# Nanobody mutations against bacterial large ribosomal subunit protein uL24

Target sequence: MRIHRGDMVQVMAGKDKGKKGKVLATHAADNRLVVEGVGIATCHIKKQGTTPGQIIKIEKPIHASNVMILDPESGKPTRIGIKMEGTKKVRVAKKSGKTL

Starting nanobody, numbered sequentially along the chain: EVQLLESGGGEVQPGGSLRLSCAASGFTSTFSLSSWYRQAPGKQREWVSTITWFGRTYYAESVKGRFTISRDNAKNTLYLQMSSLRAEDTAVYYCAKIVKADSDSDEIDVLGIYWGQGTLVTVKP

This is the structural model for those sequences.
Amino acid sequence: MRIHRGDMVQVMAGKDKGKKGKVLATHAADNRLVVEGVGIATCHIKKQGTTPGQIIKIEKPIHASNVMILDPESGKPTRIGIKMEGTKKVRVAKKSGKTL
Amino acid sequence: EVQLLESGGGEVQPGGSLRLSCAASGFTSTFSLSSWYRQAPGKQREWVSTITWFGRTYYAESVKGRFTISRDNAKNTLYLQMSSLRAEDTAVYYCAKIVKADSDSDEIDVLGIYWGQGTLVTVKP
Repeated sequence: MRIHRGDMVQVMAGKDKGKKGKVLATHAADNRLVVEGVGIATCHIKKQGTTPGQIIKIEKPIHASNVMILDPESGKPTRIGIKMEGTKKVRVAKKSGKTL
Repeated sequence: EVQLLESGGGEVQPGGSLRLSCAASGFTSTFSLSSWYRQAPGKQREWVSTITWFGRTYYAESVKGRFTISRDNAKNTLYLQMSSLRAEDTAVYYCAKIVKADSDSDEIDVLGIYWGQGTLVTVKP
């Protein structure tokens, strides 16, 4: 997966299309990631003994194919390219060439 | 077997600080929520704060700005840093691990909750 935690992305498909957010976590095994403010779900916690029931809103994992990384210069979706900085490969925004 | 053990409770003066810890053992779920709850004498247990496995934090309005939830995954330990303590913060504090379904639904059921034994925090008037 070329998208990393901390990247800014935009949702490109589904009910959250157009939303932008920071990647909070990645799960490479199933190509999913968690984006701040995207994929909000309600967790219902039932009453248990003396503990009253509760509702918590959380971000669900979404598939990485449904997002694009944002170009740090333009703020618009971009494809990811690879560039060498010394001996290390770094990701770049293809349109601007800026390091991601 | 899952075990949760709270520590760090004690007596403090108003405006004081405490750091609570919760050591977890035997837990293997990767999609759990880690939470702090509290129960004052004669009252229902109330939610205080939650941190997700990826670090997103949530707070009850009554503690926002004063309490900070955090964790150390290497030590499998959950923390609650409490600051600017008030008399109404006096309670037994519990840590909890909340196991949720891994689901695409916007409505997610909880599969189970594991509780610690609690640690007492007393804020003297």

All structures and outcomes here come from computational prediction, and none has been tested by experiment.

## CDR2 and the far end of CDR3

Q: Assume Y58->M is introduced in CDR2 of the starting nanobody. Is binding predicted to drop?

A: No, it is predicted to rise. Y58 lies against target K57 and I58 and hydrogen-bonds to E59 and the K57 backbone. Methionine gives up both bonds and settles against target I56 and I58, suggesting that a flexible, nonpolar chain suits these isoleucines. This candidate becomes the baseline, the best design so far, on which each new mutation is made and judged.

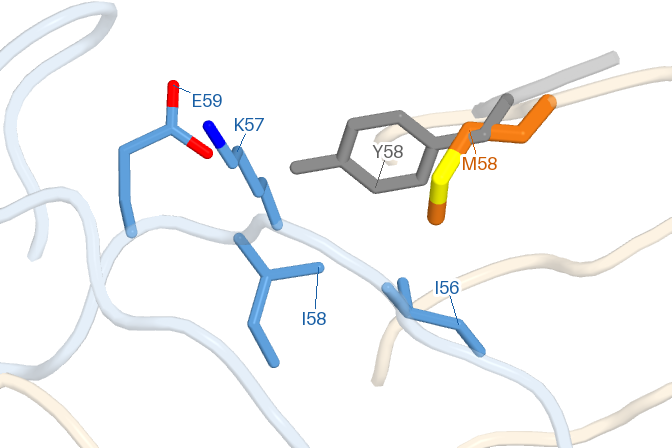
Y58->M beside target I56, K57, I58 and E59, with the old side chain gray, the new one orange and target residues blue. Each close-up shows one of several predicted models, with close polar atoms joined by dashes; the description keeps to bonds found in a majority of the models.

Q: Does I113->L, in CDR3, make the nanobody a less effective binder in the model?

A: No, it is predicted to be about equally effective. I113 only grazes target I45 and Q48. Leucine rests more fully on Q48, while binder E107 loses its hydrogen bond to target H44. The baseline keeps I113.

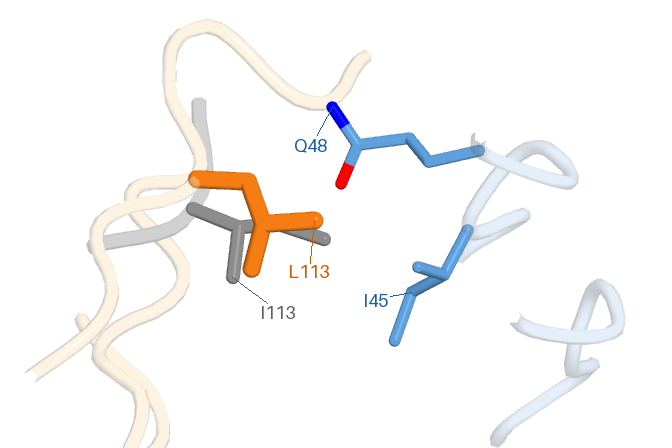
I113->L beside target I45 and Q48.

Q: We need predicted binding at least as good as the baseline's. Does F54->I, in CDR2, clear that bar?

A: No, it falls short. The F54 ring spans target L24, V34 and E59, whereas isoleucine reaches only V34. Hydrophobicity alone seems insufficient where a broad, flat ring can cover more surface.

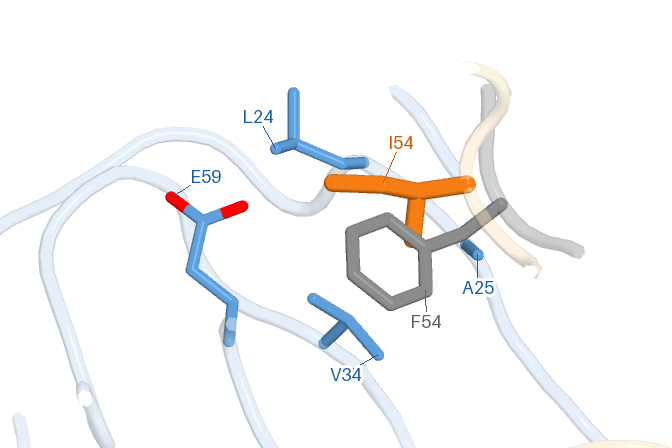
F54->I beside target L24, A25, V34 and E59.

Q: Hypothetically, would R56->Y, in CDR2, make binding worse or better?

A: Worse, by prediction. R56 forms a salt bridge with target E59. Tyrosine hydrogen-bonds to that glutamate and adds contact with target L24, but it is neutral, and the lost charge pairing probably outweighs these gains. Nearby, binder W53 also comes away from target A25 and V34.

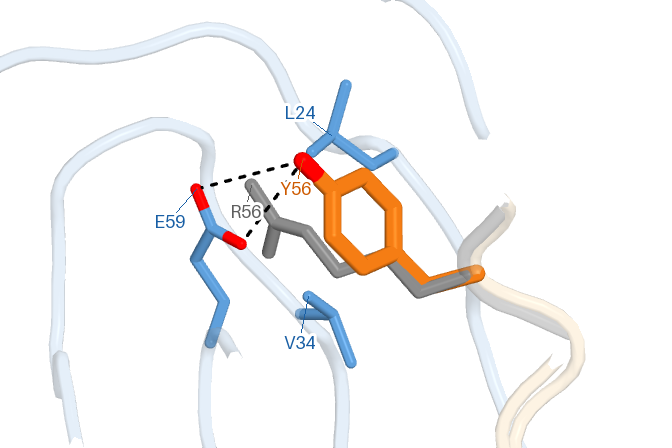
R56->Y beside target L24, V34 and E59, with the old binder overlaid on the new pose.

## The CDR3 strand pairing

Q: What is I108->R, in CDR3, likely to do to binding?

A: It is predicted to diminish it. I108 rests on target A41, and its backbone hydrogen-bonds to those of target T42 and H44, as neighboring strands do in a sheet. Arginine holds no lasting contact with the target. A long, charged side chain apparently fits poorly enough to undo the backbone pairing too.

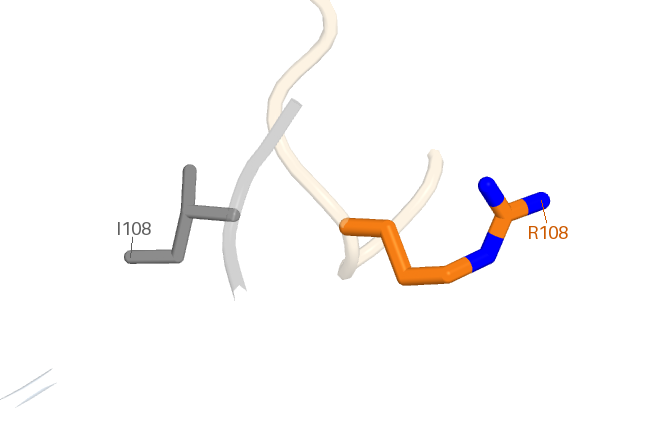
I108->R with the old binder overlaid on the new pose and no target residue near enough to draw.

Q: Is predicted binding lost with V110->L, in CDR3?

A: Yes, it declines. V110 sits against target I45. Leucine keeps that contact and adds packing and a backbone hydrogen bond with target H44, but binder K100 loses touch with target C43 and I58. The larger side chain may shift the loop, gaining locally at a cost elsewhere.

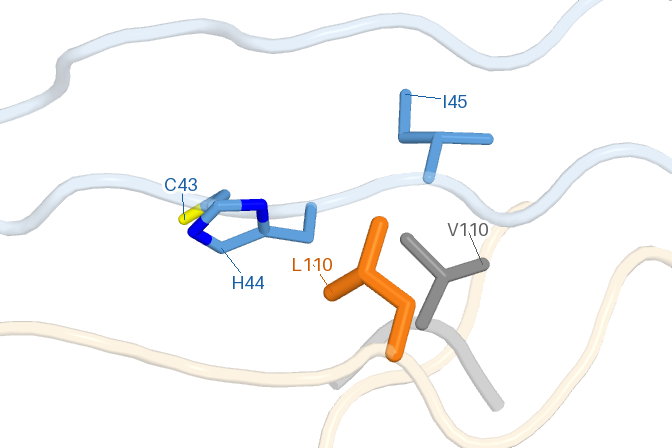
V110->L beside target C43, H44 and I45.

## CDR2 and the rim near target Q48

Q: Assume F54->K is introduced in CDR2. Is binding predicted to drop?

A: Yes, it is predicted to drop sharply. F54 covers target L24, V34 and E59, but with lysine the nanobody cannot be placed reliably on the target, so there are no new contacts to read. Although E59 offers an opposite charge, putting a charged group beside leucine and valine, with no ring to cover them, is plausibly too costly.

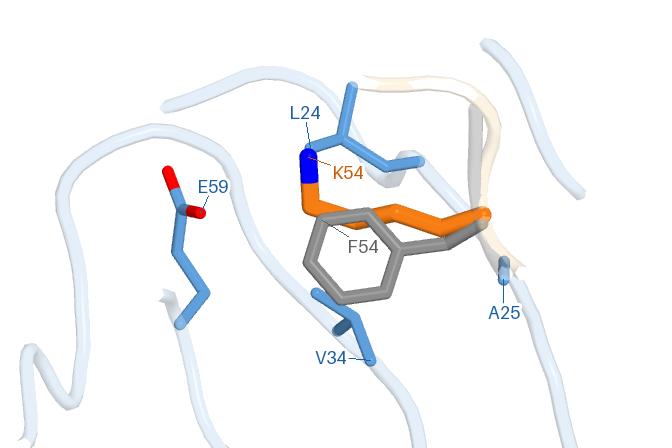
F54->K overlaid on the earlier design's pose, beside target L24, A25, V34 and E59.

Q: Does I113->Y, in CDR3, render the nanobody less effective at binding?

A: No, it is expected to be about as effective. Where isoleucine merely brushes target I45 and Q48, tyrosine lies against both and hydrogen-bonds to the target K46 backbone. These added contacts do not explain the level result, and the baseline again keeps I113.

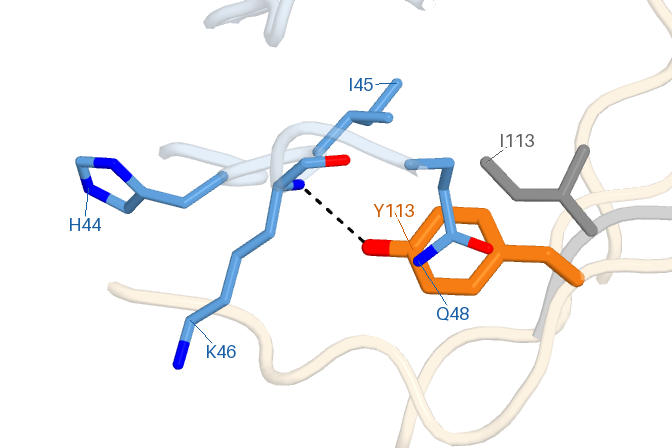
I113->Y beside target H44, I45, K46 and Q48.

Q: Does the candidate with T52->W, in CDR2, at least match the baseline's predicted binding?

A: No, it falls far short. T52 makes only glancing contact with target I58. Tryptophan presses against that residue, but binder F54 and R56 both lose their packing against target E59, and binder K100 leaves target C43. The bulky indole probably crowds its neighbors out of position.

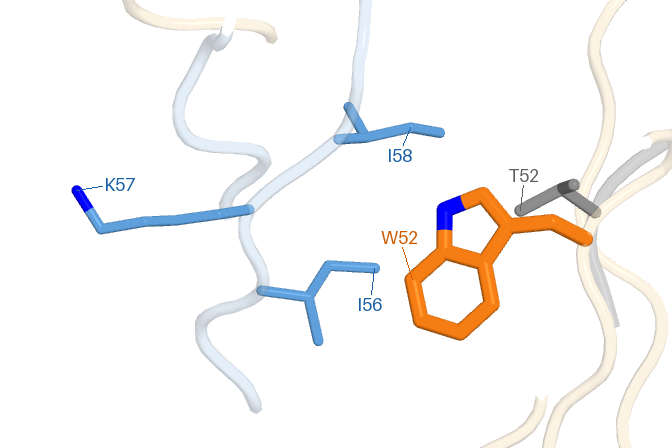
T52->W beside target I56, K57 and I58.

## The middle of CDR3 and the edge of CDR1

Q: Hypothetically, would D104->K, in CDR3, make this a worse binder or a better one?

A: Worse, in the model. D104 hardly reaches target K60. Lysine gains a backbone hydrogen bond to it, but binder D102 loses its salt bridge with target R32, while also escaping the like charge of target D30. A positive charge may unsettle this acidic loop, which faces target K15, R32 and K60.

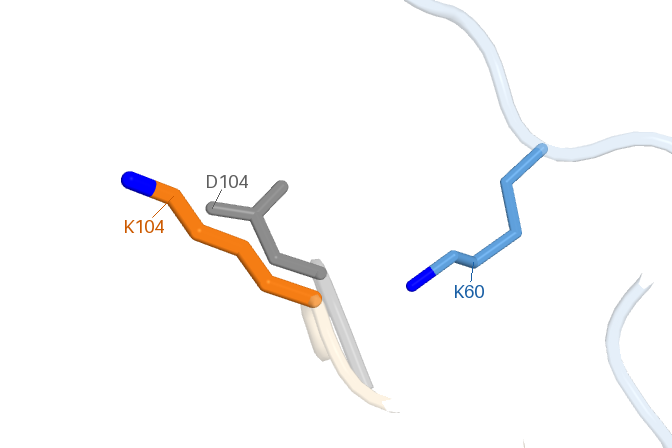
D104->K beside target K60.

Q: What is I108->V, in CDR3, expected to do to binding?

A: Likely nothing. Valine loses isoleucine's contact with target A41 but keeps the backbone hydrogen bonds to target T42 and H44. Both side chains branch at the beta carbon, which favors an extended strand, so the pairing may matter more than the A41 contact. The baseline retains I108.

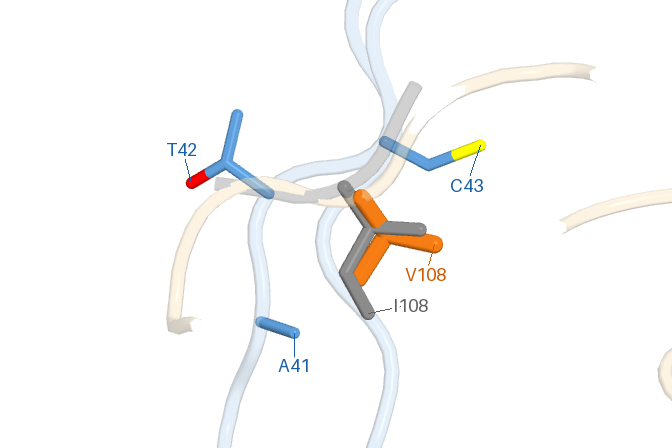
I108->V beside target A41, T42 and C43.

Q: Is binding lost with F31->N, in CDR1?

A: No, it is predicted to be preserved. F31 leans on target H27 and P61, while the smaller, polar asparagine finds no stable partner. These ring contacts appear dispensable, unlike those of binder F54. With no gain, the mutation is not kept.

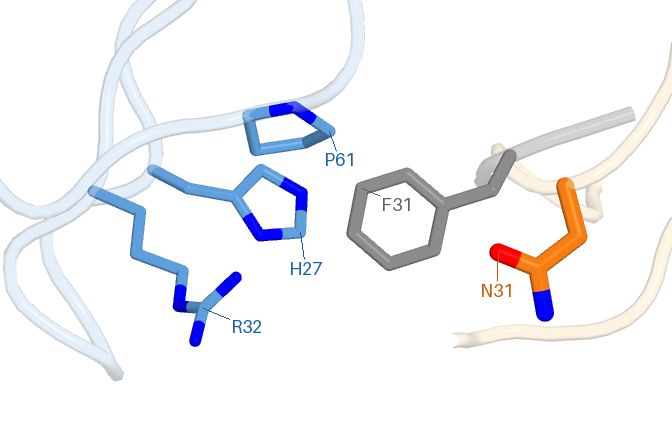
F31->N beside target H27, R32 and P61.

Q: Suppose I108->T is introduced in CDR3. Is binding predicted to drop?

A: No, it is predicted to stay level. Threonine touches target C43 in place of A41 and maintains the backbone bonds to T42 and H44. It is polar but also beta-branched, which supports the idea that shape counts for more than hydrophobicity here. The baseline is unchanged.

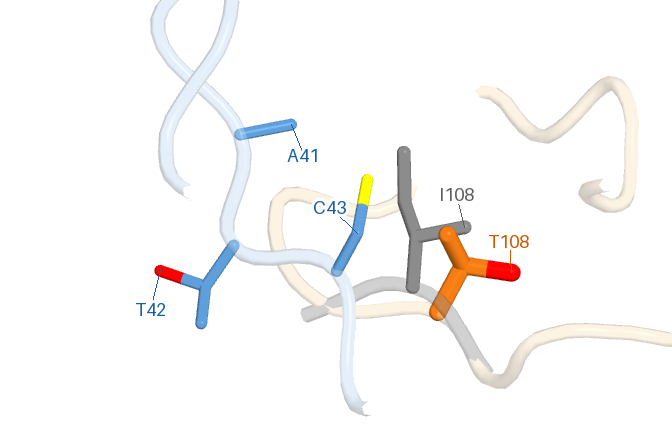
I108->T beside target A41, T42 and C43.

Q: Does S103->T, in CDR3, leave the nanobody less effective at binding?

A: No, its computed binding is about the same. Serine scarcely meets target K60, and threonine makes no persistent contact. The extra methyl group seems to have little to act on, and S103 stays.

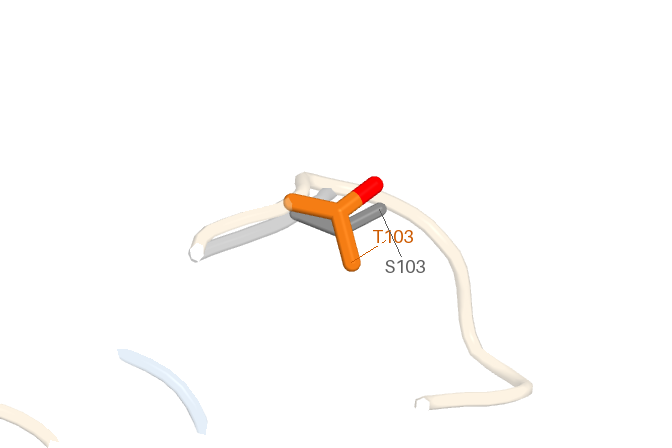
S103->T, with no target residue near enough to draw.

## The target strands around V34 and T42

Q: We want to match or beat the baseline's predicted binding. Does F54->S, in CDR2, clear that bar?

A: No, it falls short. Serine still touches target L24 and E59 and adds a hydrogen bond to E59, but it does not reach target V34 as the ring does. Binder F31 picks up contact with V34 instead. The new bond apparently cannot make up for the missing aromatic surface.

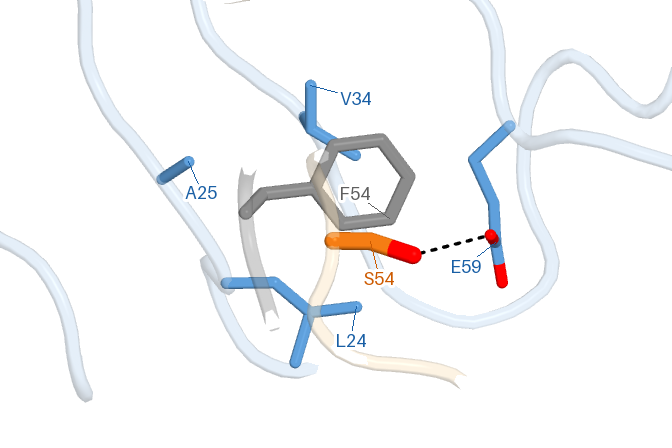
F54->S beside target L24, A25, V34 and E59.

Q: Would I108->G, in CDR3, make predicted binding worse or better?

A: Worse. Glycine loses the contact with target A41, and the backbone bonds to target T42 and H44 fade to a light touch. Glycine has the backbone atoms needed for pairing, but its flexibility probably makes the strand shape harder to hold.

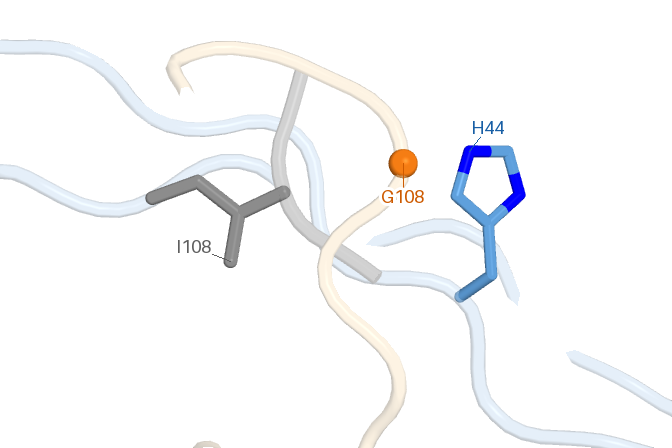
I108->G beside target H44, with the old binder overlaid on the new pose.

Q: What is F54->Y, in CDR2, likely to do to binding?

A: It is predicted to enhance it. Tyrosine keeps the ring's contacts with target L24, V34 and E59 and adds hydrogen bonds to both the side chain and the backbone of E59. Set beside the serine result, this suggests that a hydroxyl helps when the ring is retained. The baseline now carries Y58->M/F54->Y.

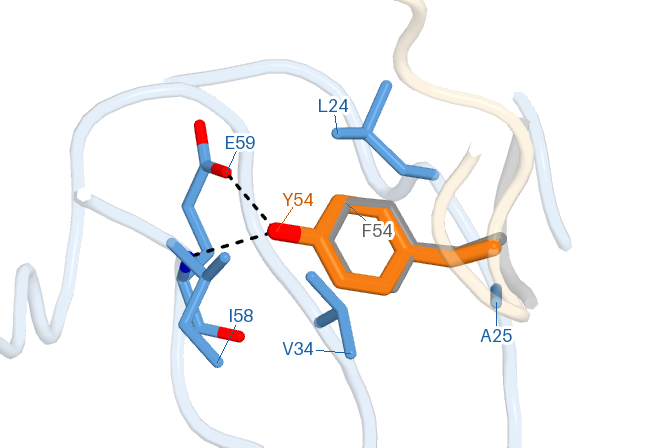
F54->Y beside target L24, A25, V34, I58 and E59.

## The patch around target C43 and I58

Q: Is predicted binding lost with L33->S, in CDR1?

A: Yes, it declines. L33 lightly touches target C43, I56 and I58, whereas serine makes no consistent contact, and binder M58 also slips off target I56. Leucine may fill space over this nonpolar patch and support its neighbors, doing more than its faint contacts suggest.

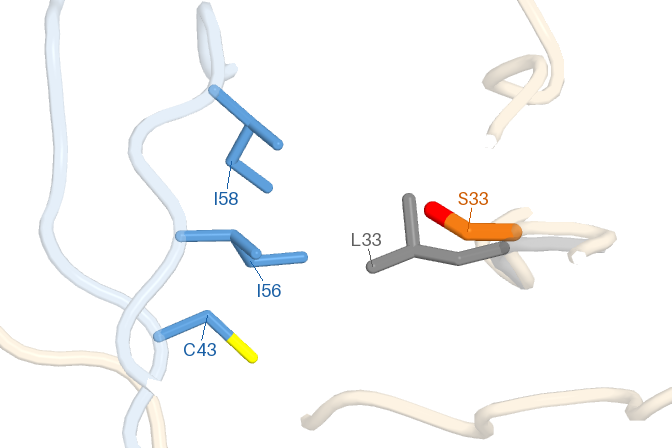
L33->S beside target C43, I56 and I58.

Q: Assume K100->L is introduced in CDR3. Is binding predicted to drop?

A: No, it is predicted to rise. K100 lies against target C43 and I58 with no salt bridge to the target. Leucine keeps the C43 contact, while binder L33 settles on target I56. Binder W53 trades target A25 and V34 for I58 and a hydrogen bond to H27. Removing a charge from a nonpolar patch is a plausible reason for the gain, and the mutation is kept.

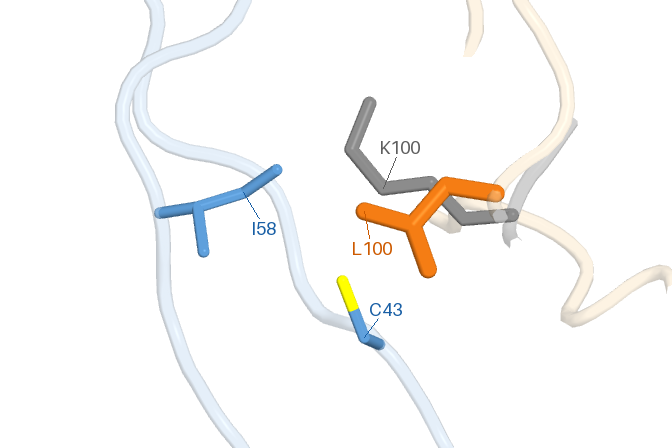
K100->L beside target C43 and I58.

## The whole interface

The best design carries F54->Y/Y58->M/K100->L. It is predicted to bind far better than the starting nanobody, and its interface is modelled with confidence.

Its sequence: EVQLLESGGGEVQPGGSLRLSCAASGFTSTFSLSSWYRQAPGKQREWVSTITWYGRTMYAESVKGRFTISRDNAKNTLYLQMSSLRAEDTAVYYCAKIVLADSDSDEIDVLGIYWGQGTLVTVKP

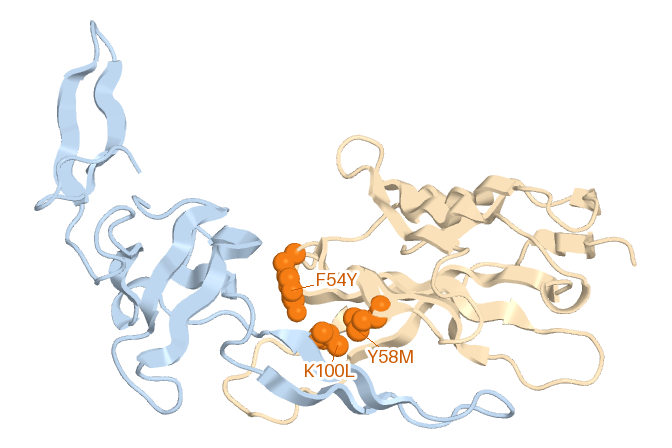
The whole final complex, with the target pale blue, the binder pale orange and the side chains that differ from the start as orange spheres.

In the binder's CDR2, the predictions favor an aromatic ring at 54 over target L24 and V34, best of all a tyrosine that also bonds to target E59. They favor arginine at 56 to pair with that same glutamate. Over the target's nonpolar C43, I56 and I58, they prefer uncharged, nonpolar side chains: binder L33, M58 and L100.

In CDR3, they favor a beta-branched residue at 108 for backbone pairing with the target strand around T42, and isoleucine, valine and threonine all serve. Valine is preferred to leucine at 110, against target I45. The binder's acidic stretch of D102, D104 and D106 appears to suit target K15, R32 and K60. Binder positions 31, 103 and 113 tolerate the mutations tried, without gain. Framework residues Y37, Q44, R45 and W47 meet target T51, P52 and Q54, though no candidate tests their importance.

The predictions argue against removing the ring at binder position 56's neighbor, 54, above all for lysine, and against crowding 52 with tryptophan. They also disfavor arginine or glycine at 108, trading the charge at 56 for tyrosine, reversing the charge at 104, and shrinking 33 to serine.